The target is ribonuclease VapC from an unclassified Sphingopyxis: MTTVLDASAILALLLDETGSNIVLDQLADAHLSTVNMSEAIAKLAERGIGTGQVRRQIERLELHIHDFDADQAERAAALRPLTKPFGLSLGDRACLALAQRLGVPVLTSDRRMADAAPAADLQIDTIR

The starting antibody Fv, numbered sequentially along each chain, is: VH: QVQLQQSGAELVRPGTSVKVSCKASGYRFSVASMEWIKQRPGQGLEWIGVIRHLFDIVNYNEKFRVKATLTADKSSSTAYMQLSSLTSDDSAVYFCARGVLDYWGQGTLVTVSA VL: DIVMTQAAPSVPVTPGESVSISCRSSKSLVDENGDIELFWFLQRPGQSPQVLIYRASNRYSGVPDRFSGSGSGTAFTLRISRVEAEDVGVYYCMQRVEQPLTFGSGTRLEIK

Here is the predicted structure of the unmutated complex.
């Protein structure tokens, strides 16, 4: 099943959190924005793991990694009015923008993102 | 379909070592962690530890830190647990389980007998 | 280590009736994400444990809806409605909020 992962989903896998099995079982066709990759790297770097090491571990997952280009930046900006009531960050909107471009669901552990599904006109599934 | 196939029963003498294998299929072995659990006959479950293949680290229950050694061979999708200096207290069924304990192997009976 | 207590070593039940199995933890099982990291497993005779409930109240895929979990903080309940013969076995609670992972001593469900 084709999905887009947000930072919380990829972190669940990297940190062995509850819900990681759902992410694991969908890795074959999983997609990640470089914005969310950066968030995951930063989060693990706060735990003392070198950023290069975290990047190598993310690359071992063999995800389809997508650069956050100008088109994606415009899509993410357009989502702000629709998602502002839910408190979604730029990183969250980058994830949703990628999901919109690909026409596929999002996996997240963030309830606020899941709650925004009707407003964003996307399928957003929680992993825990 | 996720499967964890463990090696067969072992009958061993005190003071020796034994190595139990757990061969995984149906998922990306190198990404998921592998847990090991002990169950003595008619008793409850004890967590031995976890091997996290993605980061090449192992966390042990301190009770088992000297007793057990967890390893893996990513190329064969096989996790191993070695138990050393065996005593009768080590007689148990040992399970491997995929991280978050959603799939379990069939168990390996280890019997330590003089 | 977090101690998980299942006070009842066994619970008899008549087929078709409901039963509740209790579990208590020595410490809150709420993790840094606000999730309750309490799990329920069933081990049928001669089999490996199988997960029934995750995060206190969520049924794992393929688990019948007659199994339900509840509780918060340090006290948890597994409820089995309309008990069937295949439900015979030992039920374990487990916490995954911190290592080492710890299990309750188990509660055997017996058909009387």
């Amino acid at each position: 099943m084709t999905t887009v992962l947000d930072a919380s989903a990829i972190l669940a896998l990297l940190l062995d959190e509850t819900g990681s099995n759902i992410v694991l079982d969908q890795l074959a066709d999983a997609h990640l924005s470089t914005v969310n990759m950066s968030e995951a790297i930063a989060k693990l770097a706060e735990r003392g793991i070198g950023t290069g090491q975290v990047r190598r571990q993310i690359e071992r997952l063999e995800l389809h990694i997508h650069d956050f280009d100008a088109d994606q930046a415009e899509r993410a900006a357009a989502l702000r009015p629709l998602t502002k009531p839910f408190g979604l960050s730029l990183g969250d909107r980058a994830c949703l923008a990628l999901a919109q471009r690909l026409g596929v669901p999002v996996l997240t552990s963030d309830r606020r993102m899941a709650d925004a599904a009707p407003a964003a006109d996307l399928q957003i599934d929680t992993i825990r | 379909q996720v499967q964890l196939q463990q090696s067969g029963a072992e009958l061993v003498r005190p003071g020796t070592s034994v190595k139990v294998s757990c061969k995984a299929s149906g998922y990306r072995f190198s990404v998921a962690s592998m847990e090991w659990i002990k169950q003595r006959p008619g008793q409850g479950l004890e967590w031995i530890g976890v091997i996290r293949h993605l980061f090449d680290i192992v966390n042990y229950n301190e009770k088992f830190r000297v007793k057990a050694t967890l390893t893996a061979d990513k190329s064969s999708s096989t996790a191993y647990m070695q138990l050393s200096s065996l005593t009768s207290d080590d007689s148990a069924v040992y399970f491997c389980a995929r991280g978050v304990l959603d799939y379990w192997g069939q168990g390996t009976l280890v019997t330590v007998s003089a | 280590d977090i101690v998980m207590t299942q006070a009842a070593p066994s619970v008899p039940v008549t087929p078709g009736e409901s039963v509740s199995i209790s579990c208590r933890s020595s410490k809150s099982l709420v993790d840094e994400n606000g999730d309750i990291e309490l799990f329920w497993f069933l081990q049928r005779p001669g089999q490996s444990p199988q997960v029934l409930i995750y995060r206190a109240s969520n049924r794992y895929s393929g688990v019948p809806d007659r199994f339900s979990g509840s509780g918060s903080g340090t006290a948890f309940t597994l409820r089995i409605s309309r008990v069937e013969a295949e439900d015979v076995g030992v039920y374990y609670c487990m916490q995954r909020v911190e290592q080492p992972l710890t299990f309750g001593s188990g509660t055997r469900l017996e058909i009387k």

All structures are predicted, and each outcome reflects how a model scores the mutant's interface, not a measurement.

What happens when light-chain Asn33, in CDR-L1, changes to Asp? The mutant is far inferior to the start by the score. Asn33 rests against target Arg128. Asp forms a salt bridge with that arginine but also sits near target Glu17, and repulsion between the acids probably outweighs the gain.

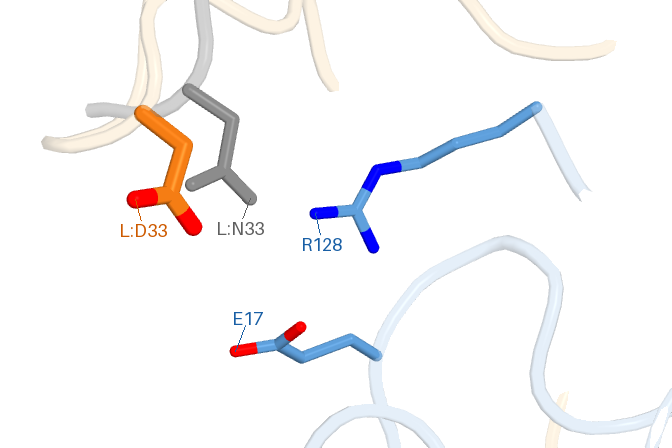
Light-chain Asn33 to Asp beside target Glu17 and Arg128, with old side chains gray, new ones orange and target residues blue. Only one of the repeated predictions is pictured each time, with dashes for its possible hydrogen bonds; only those that persist from model to model count as bonds in the text.

How does heavy-chain Val50 to Arg fare together with light-chain Tyr60 to Thr? The pair is predicted to be harmless but no improvement, and is not kept. Arg50 in CDR-H2 adds a salt bridge to target Asp16, while Thr60 gives up the tyrosine's faint contact with target Asn21. The effects may cancel, or both may be small.

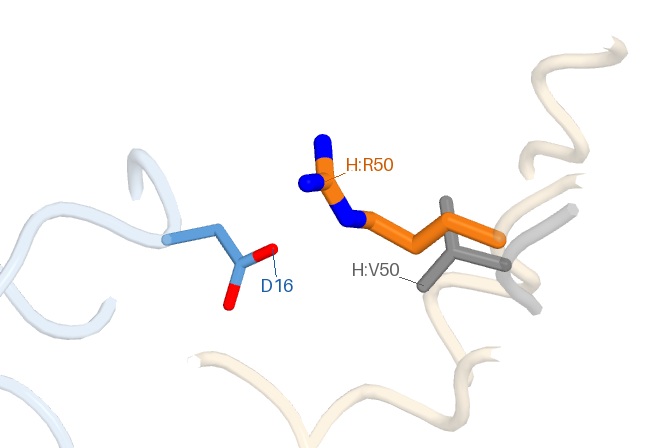
Heavy-chain Val50 to Arg near target Asp16.

What about light-chain Asn33 to Lys? This is predicted to be helpful and becomes the running best. Lys trades the contact with target Arg128 for a salt bridge to Glu17. Taken with the Asp mutant, this suggests that Glu17 sets the preferred charge here.

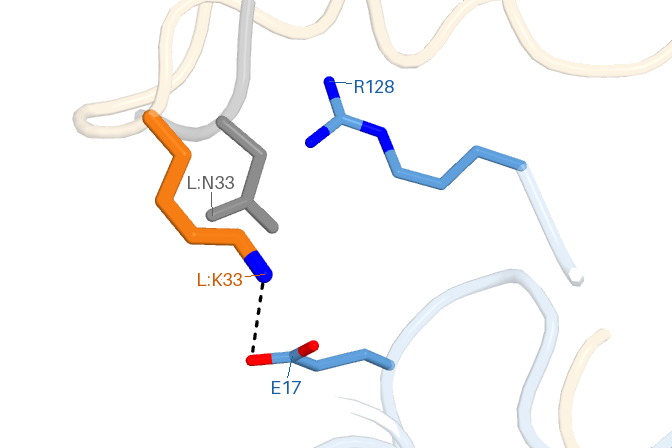
Light-chain Asn33 to Lys with target Glu17 and Arg128.

What follows from changing heavy-chain His53 to Leu, Gly99 to Thr and Val100 to Pro? The mutant is superior by the score, and all three changes carry forward. In CDR-H3, Thr99 meets target Asp16 where Gly had no stable contact, and Pro100 lies against target Asn21 as Val did. Leu53, like His, only grazes target Arg60. Added contact and a stiffer loop may help, but no change can be credited alone.

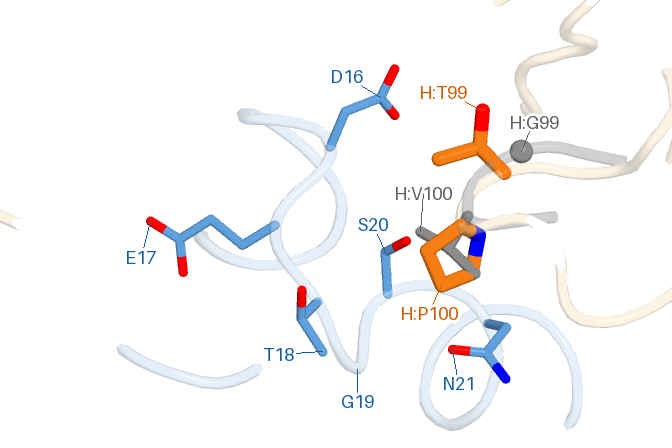
Heavy-chain Val100 to Pro and Gly99 to Thr beside target Asp16 through Asn21.

Suppose heavy-chain Phe55 becomes Ser, heavy-chain Asp102 becomes Pro and light-chain Tyr60 becomes Ser? The prediction is that the combination is harmful. Ser55 cannot replace the ring that lies against target Leu14 and Gln57, and the other two changes each remove a hydrogen bond to target Asn21. New salt bridges elsewhere apparently do not compensate.

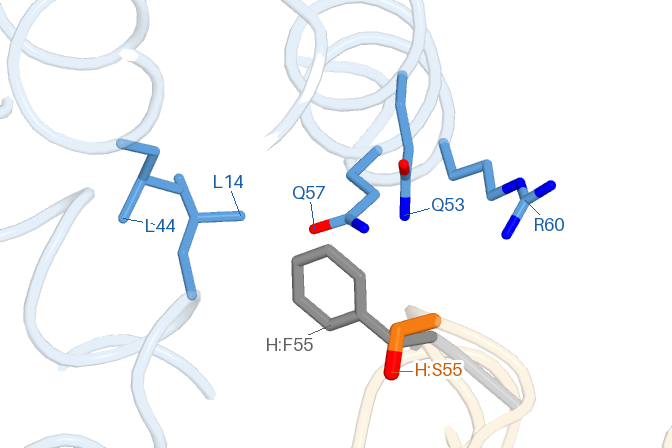
Heavy-chain Phe55 to Ser with target Leu14, Leu44, Gln53, Gln57 and Arg60.

What if heavy-chain Thr99 returns to Gly, while light-chain Ala56 changes to Thr and Glu98 to Pro? By the score, this is inferior to the running best. Gly99 exchanges contact with target Asp16 for a backbone hydrogen bond to Asn21. Neither light-chain position holds a target contact before or after, yet light-chain Phe39 and Arg55 lose contacts with target Thr18, so indirect effects may contribute.

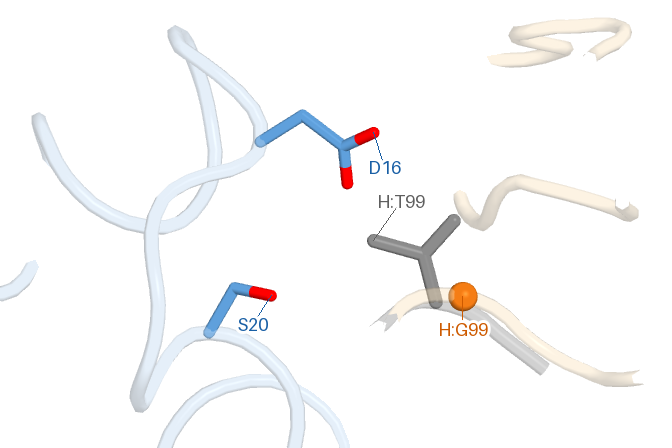
Heavy-chain Thr99 to Gly near target Asp16 and Ser20.

How do heavy-chain Ser30 to His, light-chain Tyr54 to Asp and light-chain Tyr60 to Trp perform together? They are predicted to be very harmful. Framework residue Tyr54 lies against target Thr18 and Arg128, and Asp reaches neither. Trp60 touches target Asn21 without the tyrosine's hydrogen bond, while His30, like Ser, hydrogen-bonds to target Arg60. Lost packing around Thr18 is a plausible cause.

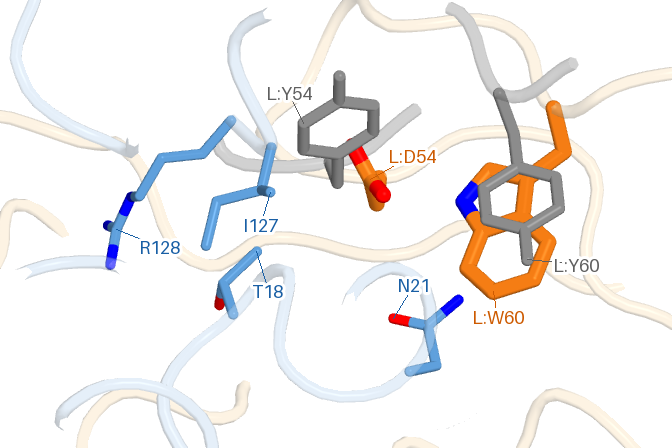
Light-chain Tyr54 to Asp and Tyr60 to Trp with target Thr18, Asn21, Ile127 and Arg128.

What comes of light-chain Asp35 to Ala, Phe39 to Gln and Tyr54 to Ile? The score places this mutant far below the running best. Asp35's salt bridge to target Arg128 disappears, as do both rings' contacts with target Thr18 and the tyrosine's with Arg128. None of the replacements keeps a steady hold on the target, suggesting that this patch matters as a whole.

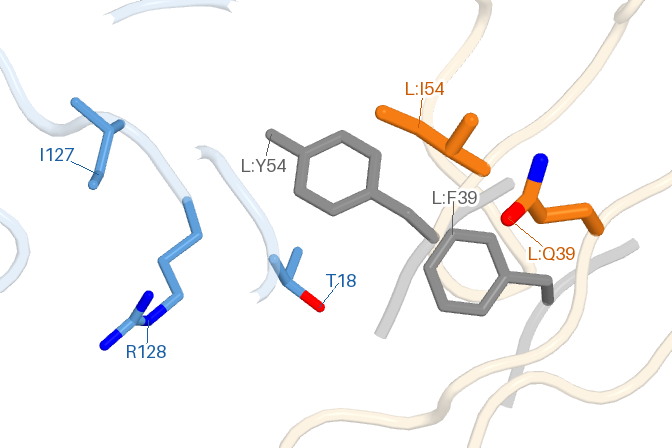
Light-chain Tyr54 to Ile and Phe39 to Gln with target Thr18, Ile127 and Arg128.

What does heavy-chain Leu54 to Tyr do in CDR-H2? It is strongly inferior by the score. Tyr keeps Leu's contacts with target Leu14, Gln57, Arg60 and Leu61, and adds a hydrogen bond to the Gln57 backbone. These contacts do not explain the drop. The larger ring may shift the antibody, since heavy-chain Ser30 and light-chain Tyr54 and Tyr60 each lose a contact.

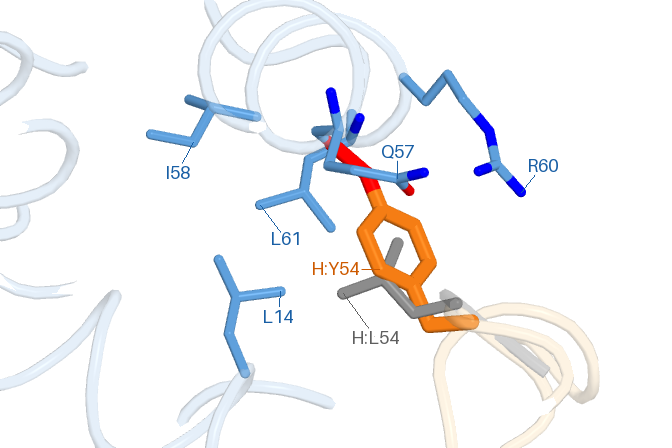
Heavy-chain Leu54 to Tyr among target Leu14, Gln57, Ile58, Arg60 and Leu61.

And if heavy-chain Leu54 to Tyr is paired with light-chain Tyr54 to Phe? Considerable harm is again predicted. The heavy-chain tyrosine hydrogen-bonds to the backbones of target Gln57 and Ile58, while the light-chain Phe loses target Arg128 and only brushes Thr18. Because the heavy-chain change is so damaging alone, the cost of the Phe is unclear.

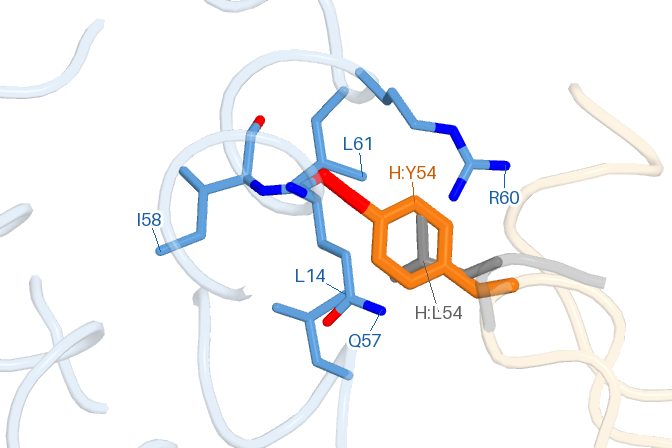
Heavy-chain Leu54 to Tyr, from the paired mutant, with target Leu14, Gln57, Ile58, Arg60 and Leu61.

What is the effect of heavy-chain Phe55 to Trp with light-chain Arg96 to Tyr? The pair is predicted to be helpful and gives a new running best. Trp retains target Leu14 and Gln57, reaches Leu44, Ile49 and Gln53, and hydrogen-bonds to the Leu14 backbone. Its broad ring seems suited to this partly hydrophobic surface. In CDR-L3, Tyr96 preserves Arg's hydrogen bond to the target Asp16 backbone and adds contact with Thr18. Either change, or both, could supply the gain.

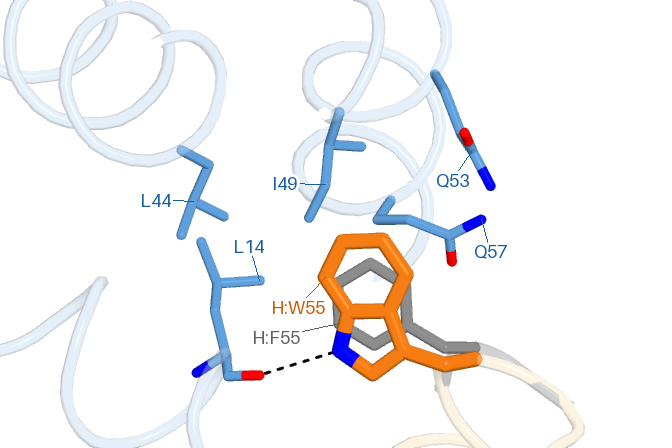
Heavy-chain Phe55 to Trp with target Leu14, Leu44, Ile49, Gln53 and Gln57.

Where do heavy-chain Thr99 to Ser, light-chain Asp31 to Asn and light-chain Tyr60 to Glu leave the design? They leave it markedly inferior by the score. Without Thr's methyl group, Ser99 only skims target Asp16 and Asn21, and light-chain Tyr96 loses its bond to Asp16. Glu60 drops a marginal contact with Asn21, and position 31 has no stable contact either way. Looser packing at Asp16 may explain part of the decline.

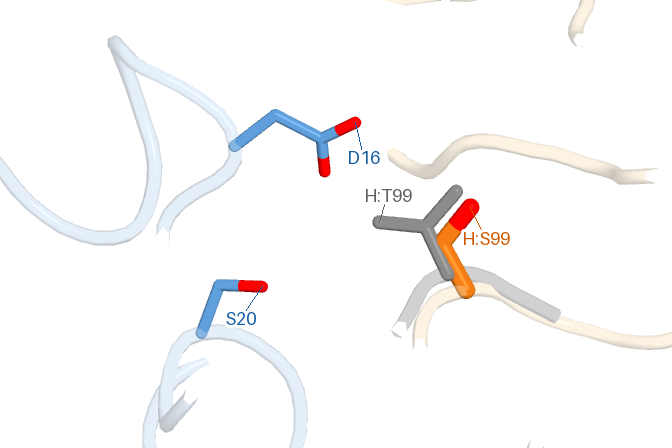
Heavy-chain Thr99 to Ser near target Asp16 and Ser20.

What if heavy-chain Trp55 reverts to Phe and Thr99 to Gly, while light-chain Lys33 becomes Asp? The predicted effect is severely harmful. Phe loses target Leu44, Ile49, Gln53 and the hydrogen bond to Leu14. Gly again swaps target Asp16 for Asn21, and Asp33 turns attraction to target Glu17 into repulsion. All three fit earlier results, though their shares cannot be separated.

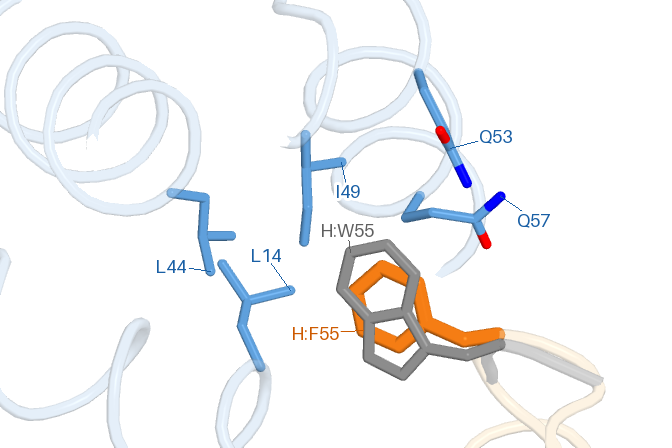
Heavy-chain Trp55 to Phe with target Leu14, Leu44, Ile49, Gln53 and Gln57.

How does heavy-chain Arg52 to Phe, in CDR-H2, compare? It is far inferior by the score. Arg forms a salt bridge with target Asp16 and a hydrogen bond to the Leu14 backbone. Phe touches target Leu14, Leu15 and Asp16 but can make neither bond. Heavy-chain Trp55 and Thr99 and light-chain Tyr96 also lose contacts, so Arg52 probably helps organize the site.

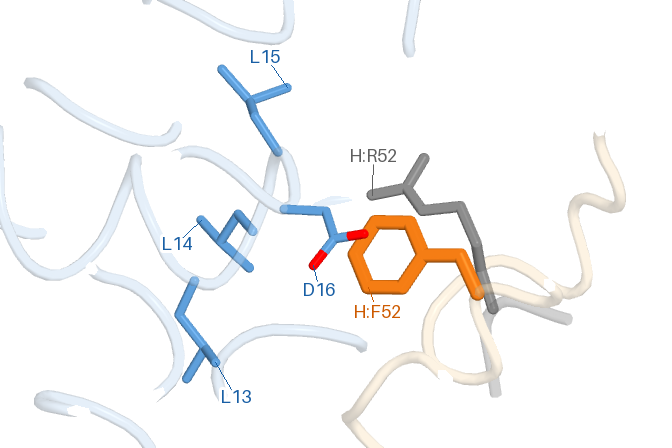
Heavy-chain Arg52 to Phe beside target Leu13, Leu14, Leu15 and Asp16.

The overall best design carries heavy-chain Leu53, Trp55, Thr99 and Pro100 with light-chain Lys33 and Tyr96. It is far superior to the start by the score, and its interface is predicted with confidence: VH: QVQLQQSGAELVRPGTSVKVSCKASGYRFSVASMEWIKQRPGQGLEWIGVIRLLWDIVNYNEKFRVKATLTADKSSSTAYMQLSSLTSDDSAVYFCARTPLDYWGQGTLVTVSA VL: DIVMTQAAPSVPVTPGESVSISCRSSKSLVDEKGDIELFWFLQRPGQSPQVLIYRASNRYSGVPDRFSGSGSGTAFTLRISRVEAEDVGVYYCMQYVEQPLTFGSGTRLEIK

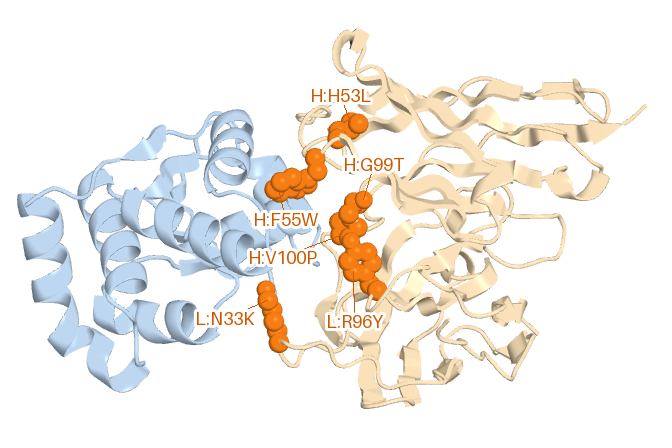
The final complex, with the target pale blue, the binder pale orange and side chains that differ from the start as orange spheres.

Against this target, the predictions favor positive charges facing the acidic loop, with heavy-chain Arg52 at Asp16 and light-chain Lys33 at Glu17. They also prefer Leu to Tyr at heavy-chain 54, beside target Leu14 and Leu61. Single changes support each of these choices.

Combined changes suggest a large aromatic at heavy-chain 55 for the surface around target Leu14, Leu44 and Ile49, and Thr at heavy-chain 99 against Asp16. They also favor rings at light-chain 39, 54 and 96 near target Thr18, and an acid at light-chain 35 for Arg128.

The predictions argue against an acid beside target Glu17, trading heavy-chain Arg52 for a nonpolar ring, and stripping away the aromatics. An extra salt bridge or hydrogen bond does not by itself improve predicted binding.